# Antibody replacements against a DUF192 domain-containing protein

Target, a DUF192 domain-containing protein from Proteiniclasticum: MTVVLKKENGEVLLENLKEAQGFMGRFKGLMGKTSLPDNEGLRITPCNSIHCFFMRMNIDVLFLDENLCVVHTIFDMKPWRISKVIRGAKSVVEAESGVFQGKVKVGDCLSIGT

Starting antibody Fv: VH: QVQLVQSGAEVKKPGSSVKVSCKASGGNAKENLISWVRQAPGQGLEWMGWITFKGGETNYAQKFQGRVIITADESSNTAYMELNSLKSEDTAVYYCAKGVPIGGHYARGSSGVVLAIWGQGTMVTVSS VL: DIVLTQTPLSLPVSLGDQASISCRSSQSFLHSNGGNNLHWYLQKPGQSPKLLIYKVSNRFSGVPDRFSGSGSGTDFTLKISRVEAEDLGVYFCSQVGPLVRYTFGAGTKLELK

Computed backbone of the complex, before any changes:
């Protein structure tokens, strides 16, 4: 399902936000793609920590509370890194490196819609 | 095909240390995530910790924090587990196991890594 | 840490029986789409554990279709539709928590009556 991620001021951050599919993520993300399409991201819920084991690209990561307010960010997170457990985080949004940097900061509240 | 071959059985005295090796054959050494899991006789499986070969990052189970040291030698594609201050209750088979990714795109907020490839196990007997 | 409780601890069967093994987690740790990092391993006598089922219901490569997994939230089940001699051994459920930390259940021994 395709949804849009925005800041409160209406700025569109992602036009193609995907949720984790099925009971498990599919091992298809790295296969058949050379990069992420522009405006694509992935939301993982519930989630308060992440790892980049087996990743082949850098990513930007937003940790969100229950109101979709940013409680922590990691920009340009490299493969084979692991975050700490982020208190208050209820979900995570991941996108290609550079998508959120300079546009989103801790304290920003986001909205998800169609 | 990746295989994990462990060092041979050891008999140790209380208070000593043991270092078990786990050599991976095949695969890319930089993409190894190796866990150590032990099993006391007649008991269940107990995860001890993991190491990433790239960067040498470790994470230890709380029970073993301060007694276990997990290391890796990327050039020989080998992981090591050292357990210090041995007691009789440390008598167990020690396994290494390689994490394998299961699905997803980028990072995995709730781990998508399973222990799919196991070594043959190393029996460590601690007796006075 | 997560505690995984398996029942029964011993499950006597006859060959050809259906078998059902339960795993209950002390915490629910789900993705928004119902995904869960709950896995099943089989350890045959004298062997290393082998992965059977990953993420609740997905059979690992080479695992016969008589094995099936189900469950959600905190309650998970492994079923064997018709037990064969090669299925005997100890079954462990496992959950992967934050920071890629592994927990195992105490095991269920599937054995002949």
């Amino acid at each position: 399902m395709t949804v849009v991620l925005k800041k409160e001021n209406g700025e569109v951050l992602l036009e193609n936000l995907k949720e984790a599919q099925g009971f498990m993520g599919r091992f298809k993300g790295l296969m058949g793609k050379t990069s992420l399409p522009d405006n694509e991201g992935l939301r993982i819920t519930p989630c308060n920590s992440i790892h980049c084991f087996f990743m082949r690209m850098n990513i930007d990561v937003l940790f969100l509370d229950e109101n979709l307010c940013v409680v922590h960010t990691i920009f340009d997170m490299k493969p084979w890194r692991i975050s700490k457990v982020i208190r208050g985080a209820k979900s995570v949004v991941e996108a290609e490196s550079g998508v959120f940097q300079g546009k989103v900061k801790v304290g920003d509240c986001l909205s998800i819609g169609t | 095909q990746v295989q994990l071959v462990q060092s041979g059985a050891e008999v140790k005295k209380p208070g000593s240390s043991v270092k078990v090796s786990c050599k991976a054959s095949g695969g890319n050494a930089k993409e190894n995530l190796i866990s150590w899991v032990r099993q006391a006789p007649g008991q269940g499986l107990e995860w001890m910790g993991w190491i990433t070969f790239k960067g040498g990052e470790t994470n230890y189970a709380q029970k073993f924090q301060g007694r276990v040291i997990i290391t890796a030698d990327e050039s020989s594609n080998t992981a090591y587990m050292e357990l210090n201050s041995l007691k009789s209750e440390d008598t167990a088979v020690y396994y290494c196991a390689k994490g394998v990714p299961i699905g997803g795109h980028y990072a995995r907020g709730s781990s998508g890594v399973v222990l799919a490839i196991w070594g043959q196990g190393t029996m460590v007997t601690v007796s006075s | 840490d997560i505690v995984l409780t398996q029942t029964p601890l011993s499950l006597p069967v006859s060959l050809g029986d259906q078998a059902s093994i339960s795993c209950r987690s002390s915490q629910s740790f789900l993705h928004s789409n119902g995904g869960n990092n709950l896995h099943w391993y089989l350890q045959k006598p004298g062997q290393s554990p082998k992965l059977l089922i990953y993420k609740v219901s997905n059979r690992f490569s080479g695992v016969p279709d008589r094995f099936s997994g189900s469950g959600s939230g905190t309650d998970f089940t492994l079923k064997i539709s018709r037990v064969e001699a090669e299925d005997l051994g100890v079954y462990f459920c496992s959950q992967v928590g934050p920071l890629v930390r592994y927990t195992f259940g105490a095991g269920t021994k599937l054995e002949l009556k």

The starting site centres on the target's His51, Phe53, Phe54 and Trp80, together with Ile82, Lys84 and Val85. Antibody residues carry H: (heavy) or L: (light), target residues have no prefix, and numbering is sequential along each chain. All structures and binding outcomes here are computed rather than measured. Each candidate is compared with the parent sequence, the best design so far.

## 1. H:Gly99Thr

Q: Tell me if H:Gly99Thr compromises predicted binding.

A: It doesn't; it strengthens it. In CDR-H3, glycine only grazes Phe54, whereas threonine packs against the ring, probably filling a gap. L:Asn36 also gains a hydrogen bond to the Gly22 backbone. The replacement is kept.

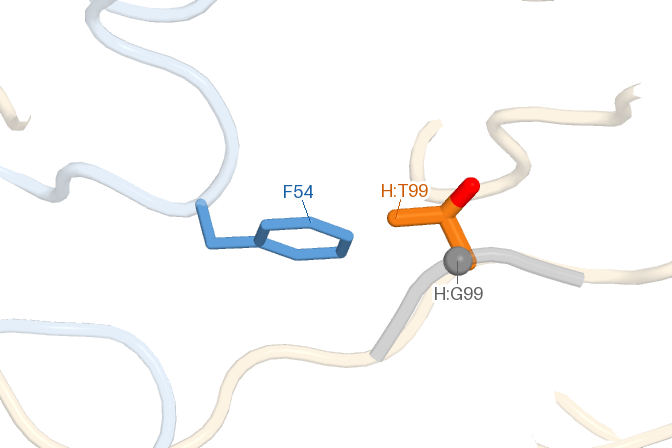
H:Gly99Thr beside Phe54, with the old residue gray, the new one orange and the target blue. Throughout, dashed lines are the polar contacts of just the one model drawn; the description keeps to bonds found in a majority of the models.

## 2. H:Arg108Met and H:Gly109Ala

Q: What consequence do H:Arg108Met and H:Gly109Ala have for binding?

A: Predicted binding becomes stronger. The arginine's hydrogen bonds with His51 and Phe53 give way to methionine packing against Leu36, Gly41 and Leu42. Where glycine skims residues 49–51 of the target, alanine rests on Ile50 and Cys52, and its backbone hydrogen-bonds to Glu94.

The antibody shifts and loses the L:Asn36 bond. Burying nonpolar surface plausibly outweighs these losses, though neither replacement can be credited alone. Both carry forward.

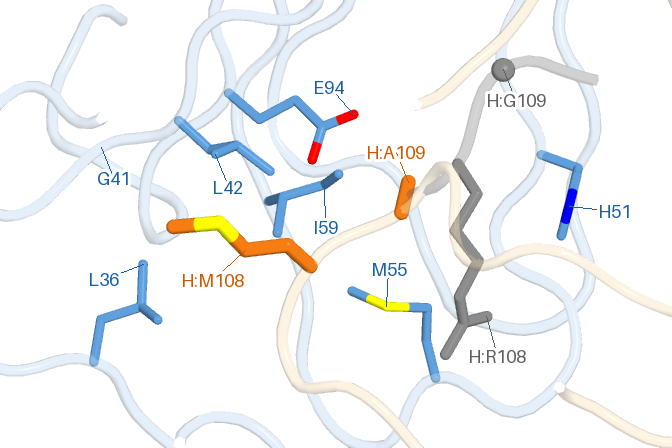
H:Arg108Met and H:Gly109Ala with Leu36, Leu42, His51 and Glu94, the old binder overlaid on the new pose.

## 3. H:Ser110Gly

Q: What does H:Ser110Gly do to the binder's predicted affinity?

A: Lowers it. Serine shares a backbone hydrogen bond with His51, which glycine hardly contacts. H:Met108 picks up such a bond, but H:Ala109 leaves Ile50. Glycine's flexibility may loosen this stretch of CDR-H3. The parent sequence stays.

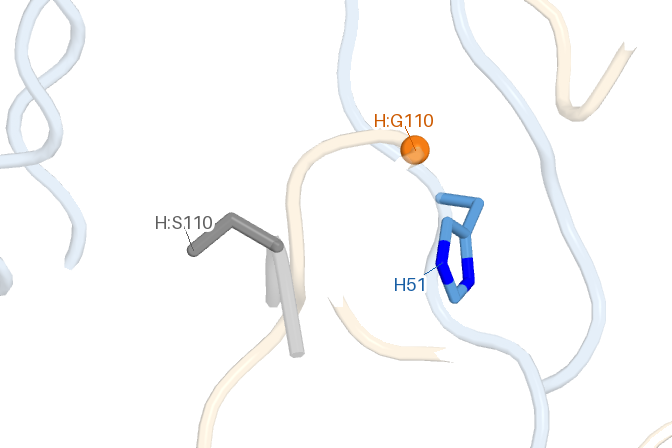
H:Ser110Gly beside His51, the old binder overlaid on the new pose.

## 4. H:Pro101Tyr

Q: Weaker or stronger: the binder with H:Pro101Tyr?

A: Far weaker, by prediction. Tyrosine keeps proline's contact with Phe54 and adds Met31, but H:Leu33 comes off Phe54 and H:Thr52 off Trp80. Proline's compact, rigid ring may shape CDR-H3 so that the other loops sit closely. Proline stays.

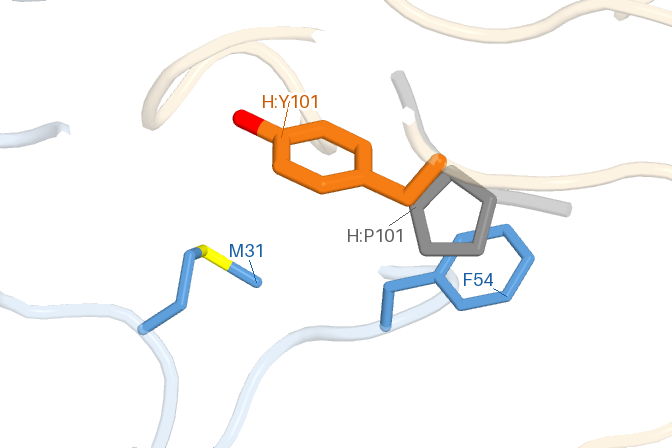
H:Pro101Tyr with Met31 and Phe54.

## 5. H:Thr99Val

Q: Does H:Thr99Val do anything to binding at all?

A: Yes, it is predicted to weaken it. Both similarly sized residues pack against Phe54, so that contact doesn't explain the result. Further along, H:Ala109 loses Ile50 while H:Tyr106 and H:Met108 gain contacts, suggesting that threonine's hydroxyl influences loop shape. Threonine is retained.

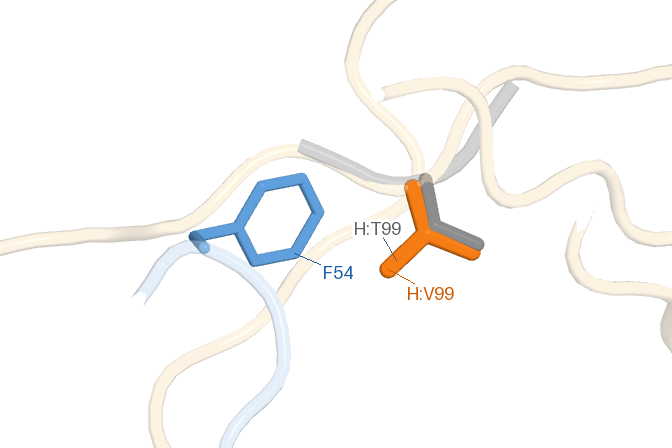
H:Thr99Val beside Phe54.

## 6. H:Pro101Trp

Q: Tell me if H:Pro101Trp compromises binding.

A: Yes, predicted binding is severely compromised. Proline lies against Phe54, but this candidate cannot be placed reliably, so its contacts are unknown. As with tyrosine, added bulk or lost rigidity may be responsible. The replacement is dropped.

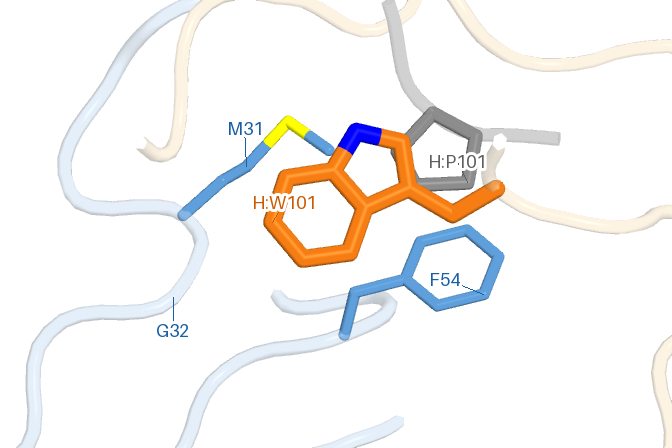
H:Pro101Trp with Met31, Gly32 and Phe54.

## 7. H:Ala107Asp

Q: What consequence does H:Ala107Asp have for binding?

A: Modelled binding becomes weaker. This CDR-H3 alanine packs against Met57, whereas aspartate merely brushes Leu42, and H:Val113 loses Phe54. A carboxylate is costly to strip of water, and these nonpolar neighbours probably offer little in return. The parent sequence stands.

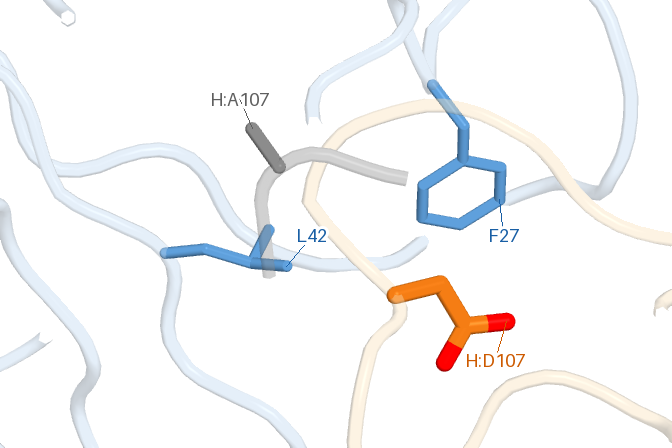
H:Ala107Asp with Phe27 and Leu42, the old binder overlaid on the new pose.

## 8. H:Trp50Tyr and H:Tyr106Thr

Q: What do H:Trp50Tyr and H:Tyr106Thr do to predicted affinity?

A: They lower it. In CDR-H2, tryptophan covers Phe53 and Ile82, which the smaller tyrosine scarcely reaches. Position H:106 trades packing against Leu30 for a hydrogen bond to Glu94.

The pose moves, adding hydrogen bonds with Ser49 and His51 but shedding packing contacts with Ile50, His51 and Phe54. The new bonds apparently fail to compensate, although either replacement could be responsible. Neither is kept.

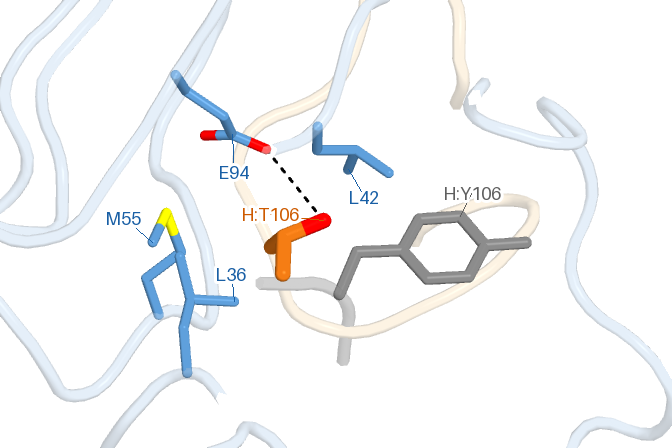
H:Tyr106Thr with Leu36, Leu42, Met55 and Glu94, the old binder overlaid on the new pose.

## 9. H:Ser110Gln and H:Ser111Arg

Q: Weaker or stronger: the binder with H:Ser110Gln and H:Ser111Arg?

A: Stronger, in the prediction. Both CDR-H3 positions keep their backbone hydrogen bonds with His51. Glutamine adds packing against Ile44 and Ile50 and another bond to the His51 backbone. Arginine lies against Phe54 and bonds to its backbone.

As the antibody resettles, H:Glu57 meets Ile82, while H:His105 and H:Tyr106 bond to the backbones of Leu30 and Arg56, respectively. Long side chains with polar tips may suit this surface because they both pack and hydrogen-bond. The pair carries forward, with the credit shared.

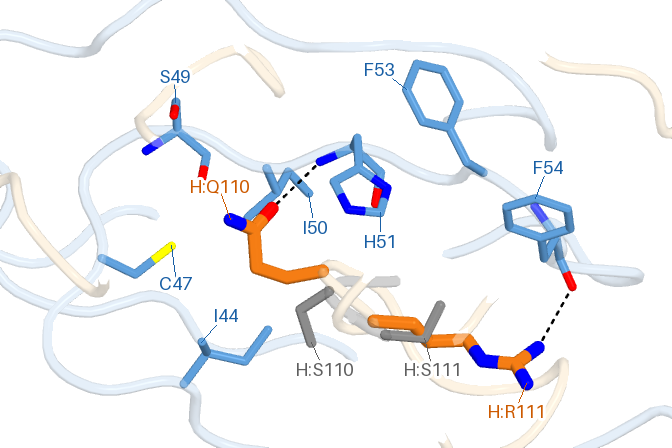
H:Ser110Gln and H:Ser111Arg with Ile44, Ile50, His51 and Phe54.

## 10. H:Pro101Gly and L:Leu30Tyr

Q: Do H:Pro101Gly and L:Leu30Tyr do anything to binding at all?

A: Yes, they greatly weaken predicted binding. In CDR-L1, tyrosine packs against Pro46, which leucine only skims. However, glycine gives up most of proline's contact with Phe54, and H:His105 leaves Phe27. Losing proline is the likelier cause, given candidates 4 and 6, but the tyrosine is not tested alone. Both are discarded.

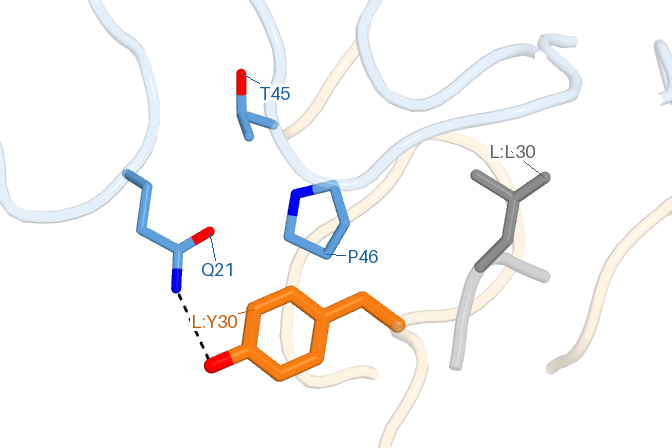
L:Leu30Tyr with Gln21, Thr45 and Pro46, the old binder overlaid on the new pose.

## 11. H:Ala107Leu

Q: Tell me if H:Ala107Leu compromises predicted binding.

A: It doesn't; it strengthens it. Leucine preserves alanine's contacts with Leu36 and Met57 and extends to Leu30 and Ser35, although H:His105 loses its Leu30 hydrogen bond and H:Gln110 its Ile44 contact. Together with the aspartate result, this suggests a hydrophobic recess that alanine underfills. Leucine joins the parent sequence.

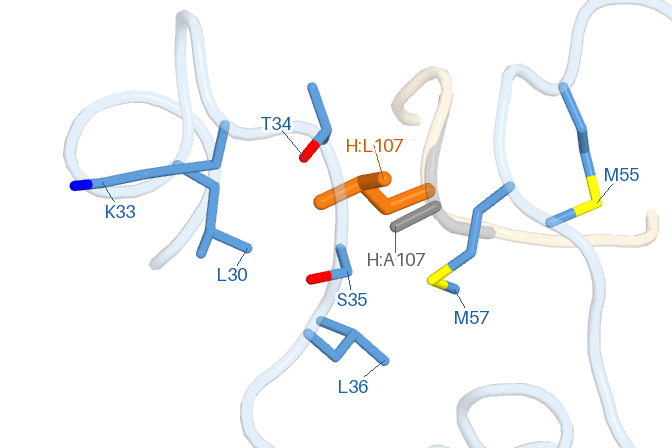
H:Ala107Leu with Leu30, Ser35, Leu36 and Met57.

## 12. L:Asn33Glu

Q: What consequence does L:Asn33Glu have for binding?

A: Essentially none; predicted binding is about the same. The CDR-L1 asparagine has no consistent partner, whereas glutamate rests against Met24, and L:Ser32 reaches Ile44. The new charge forms no salt bridge, which may limit any benefit. Asparagine stays.

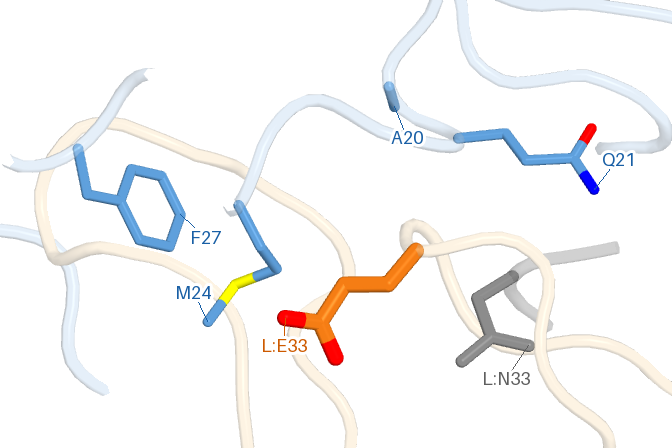
L:Asn33Glu with Ala20, Gln21, Met24 and Phe27, the old binder overlaid on the new pose.

## 13. H:Glu31Asp

Q: What does H:Glu31Asp do to affinity for the target?

A: Nothing meaningful; predicted affinity holds steady. Either acidic residue packs against Trp80 from CDR-H1, so glutamate's extra methylene seems dispensable. The parent sequence is unchanged.

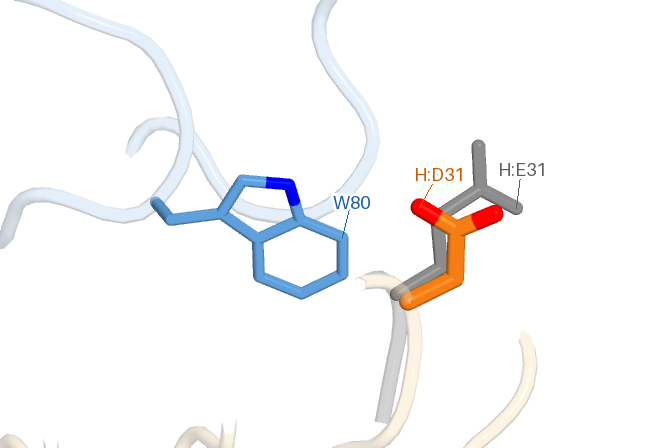
H:Glu31Asp beside Trp80.

## 14. H:Gly55Ala and H:Glu57Gln

Q: Weaker or stronger: the binder with H:Gly55Ala and H:Glu57Gln?

A: Neither, by prediction. In CDR-H2, alanine brushes Trp80 and Arg81 where glycine has no lasting contact. Glutamine exchanges glutamate's Arg81 salt bridge and Ile82 packing for glancing contacts, while H:Gln110 regains Ile44. The salt bridge may contribute little, or the changes may cancel. Neither replacement is adopted.

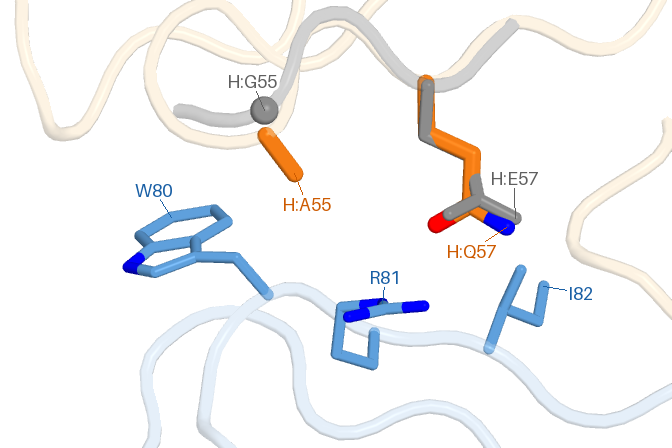
H:Gly55Ala and H:Glu57Gln with Trp80, Arg81 and Ile82.

## What this target wants

The best design is candidate 11: VH: QVQLVQSGAEVKKPGSSVKVSCKASGGNAKENLISWVRQAPGQGLEWMGWITFKGGETNYAQKFQGRVIITADESSNTAYMELNSLKSEDTAVYYCAKTVPIGGHYLMAQRGVVLAIWGQGTMVTVSS VL: DIVLTQTPLSLPVSLGDQASISCRSSQSFLHSNGGNNLHWYLQKPGQSPKLLIYKVSNRFSGVPDRFSGSGSGTDFTLKISRVEAEDLGVYFCSQVGPLVRYTFGAGTKLELK

It carries H:Gly99Thr, H:Ala107Leu, H:Arg108Met, H:Gly109Ala, H:Ser110Gln and H:Ser111Arg, all in CDR-H3. Its predicted binding is far better than the starting design's, and its interface is confidently modelled.

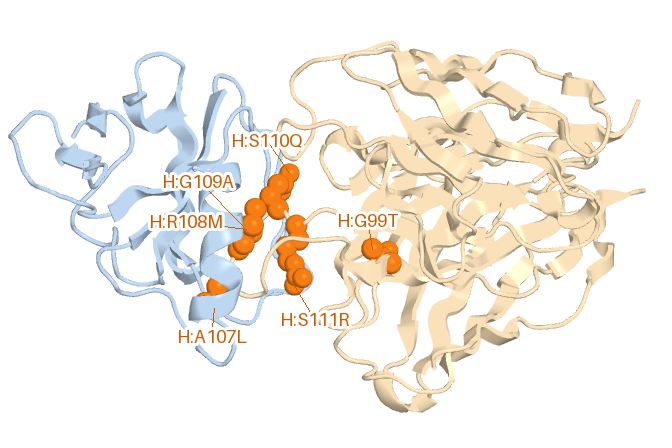
The final complex, with the target pale blue, the binder pale orange and side chains that differ from the start as orange spheres.

The predictions favor a CDR-H3 that combines hydrophobic packing with backbone hydrogen bonds. Leucine suits H:107, among Leu30, Leu36 and Met57. H:Met108 and H:Ala109 are favored as a pair, with methionine finally lying against Ala20, Phe23, Phe27 and Leu42. So are the long, polar H:Gln110 and H:Arg111, which bond to the backbones of His51 and Phe54.

Around the target's aromatic residues, the favored design keeps compact H:Thr99 and H:Pro101 on Phe54 and broad H:Trp50 on Phe53, supported by nonpolar H:Leu33, H:Val113 and L:Val100. Positions H:31, H:55, H:57 and L:33 appear tolerant of the replacements tried.

The predictions argue against large aromatics, and probably glycine, at H:101, and against valine at H:99, aspartate at H:107, glycine at H:110, and shrinking H:Trp50 and H:Tyr106 together.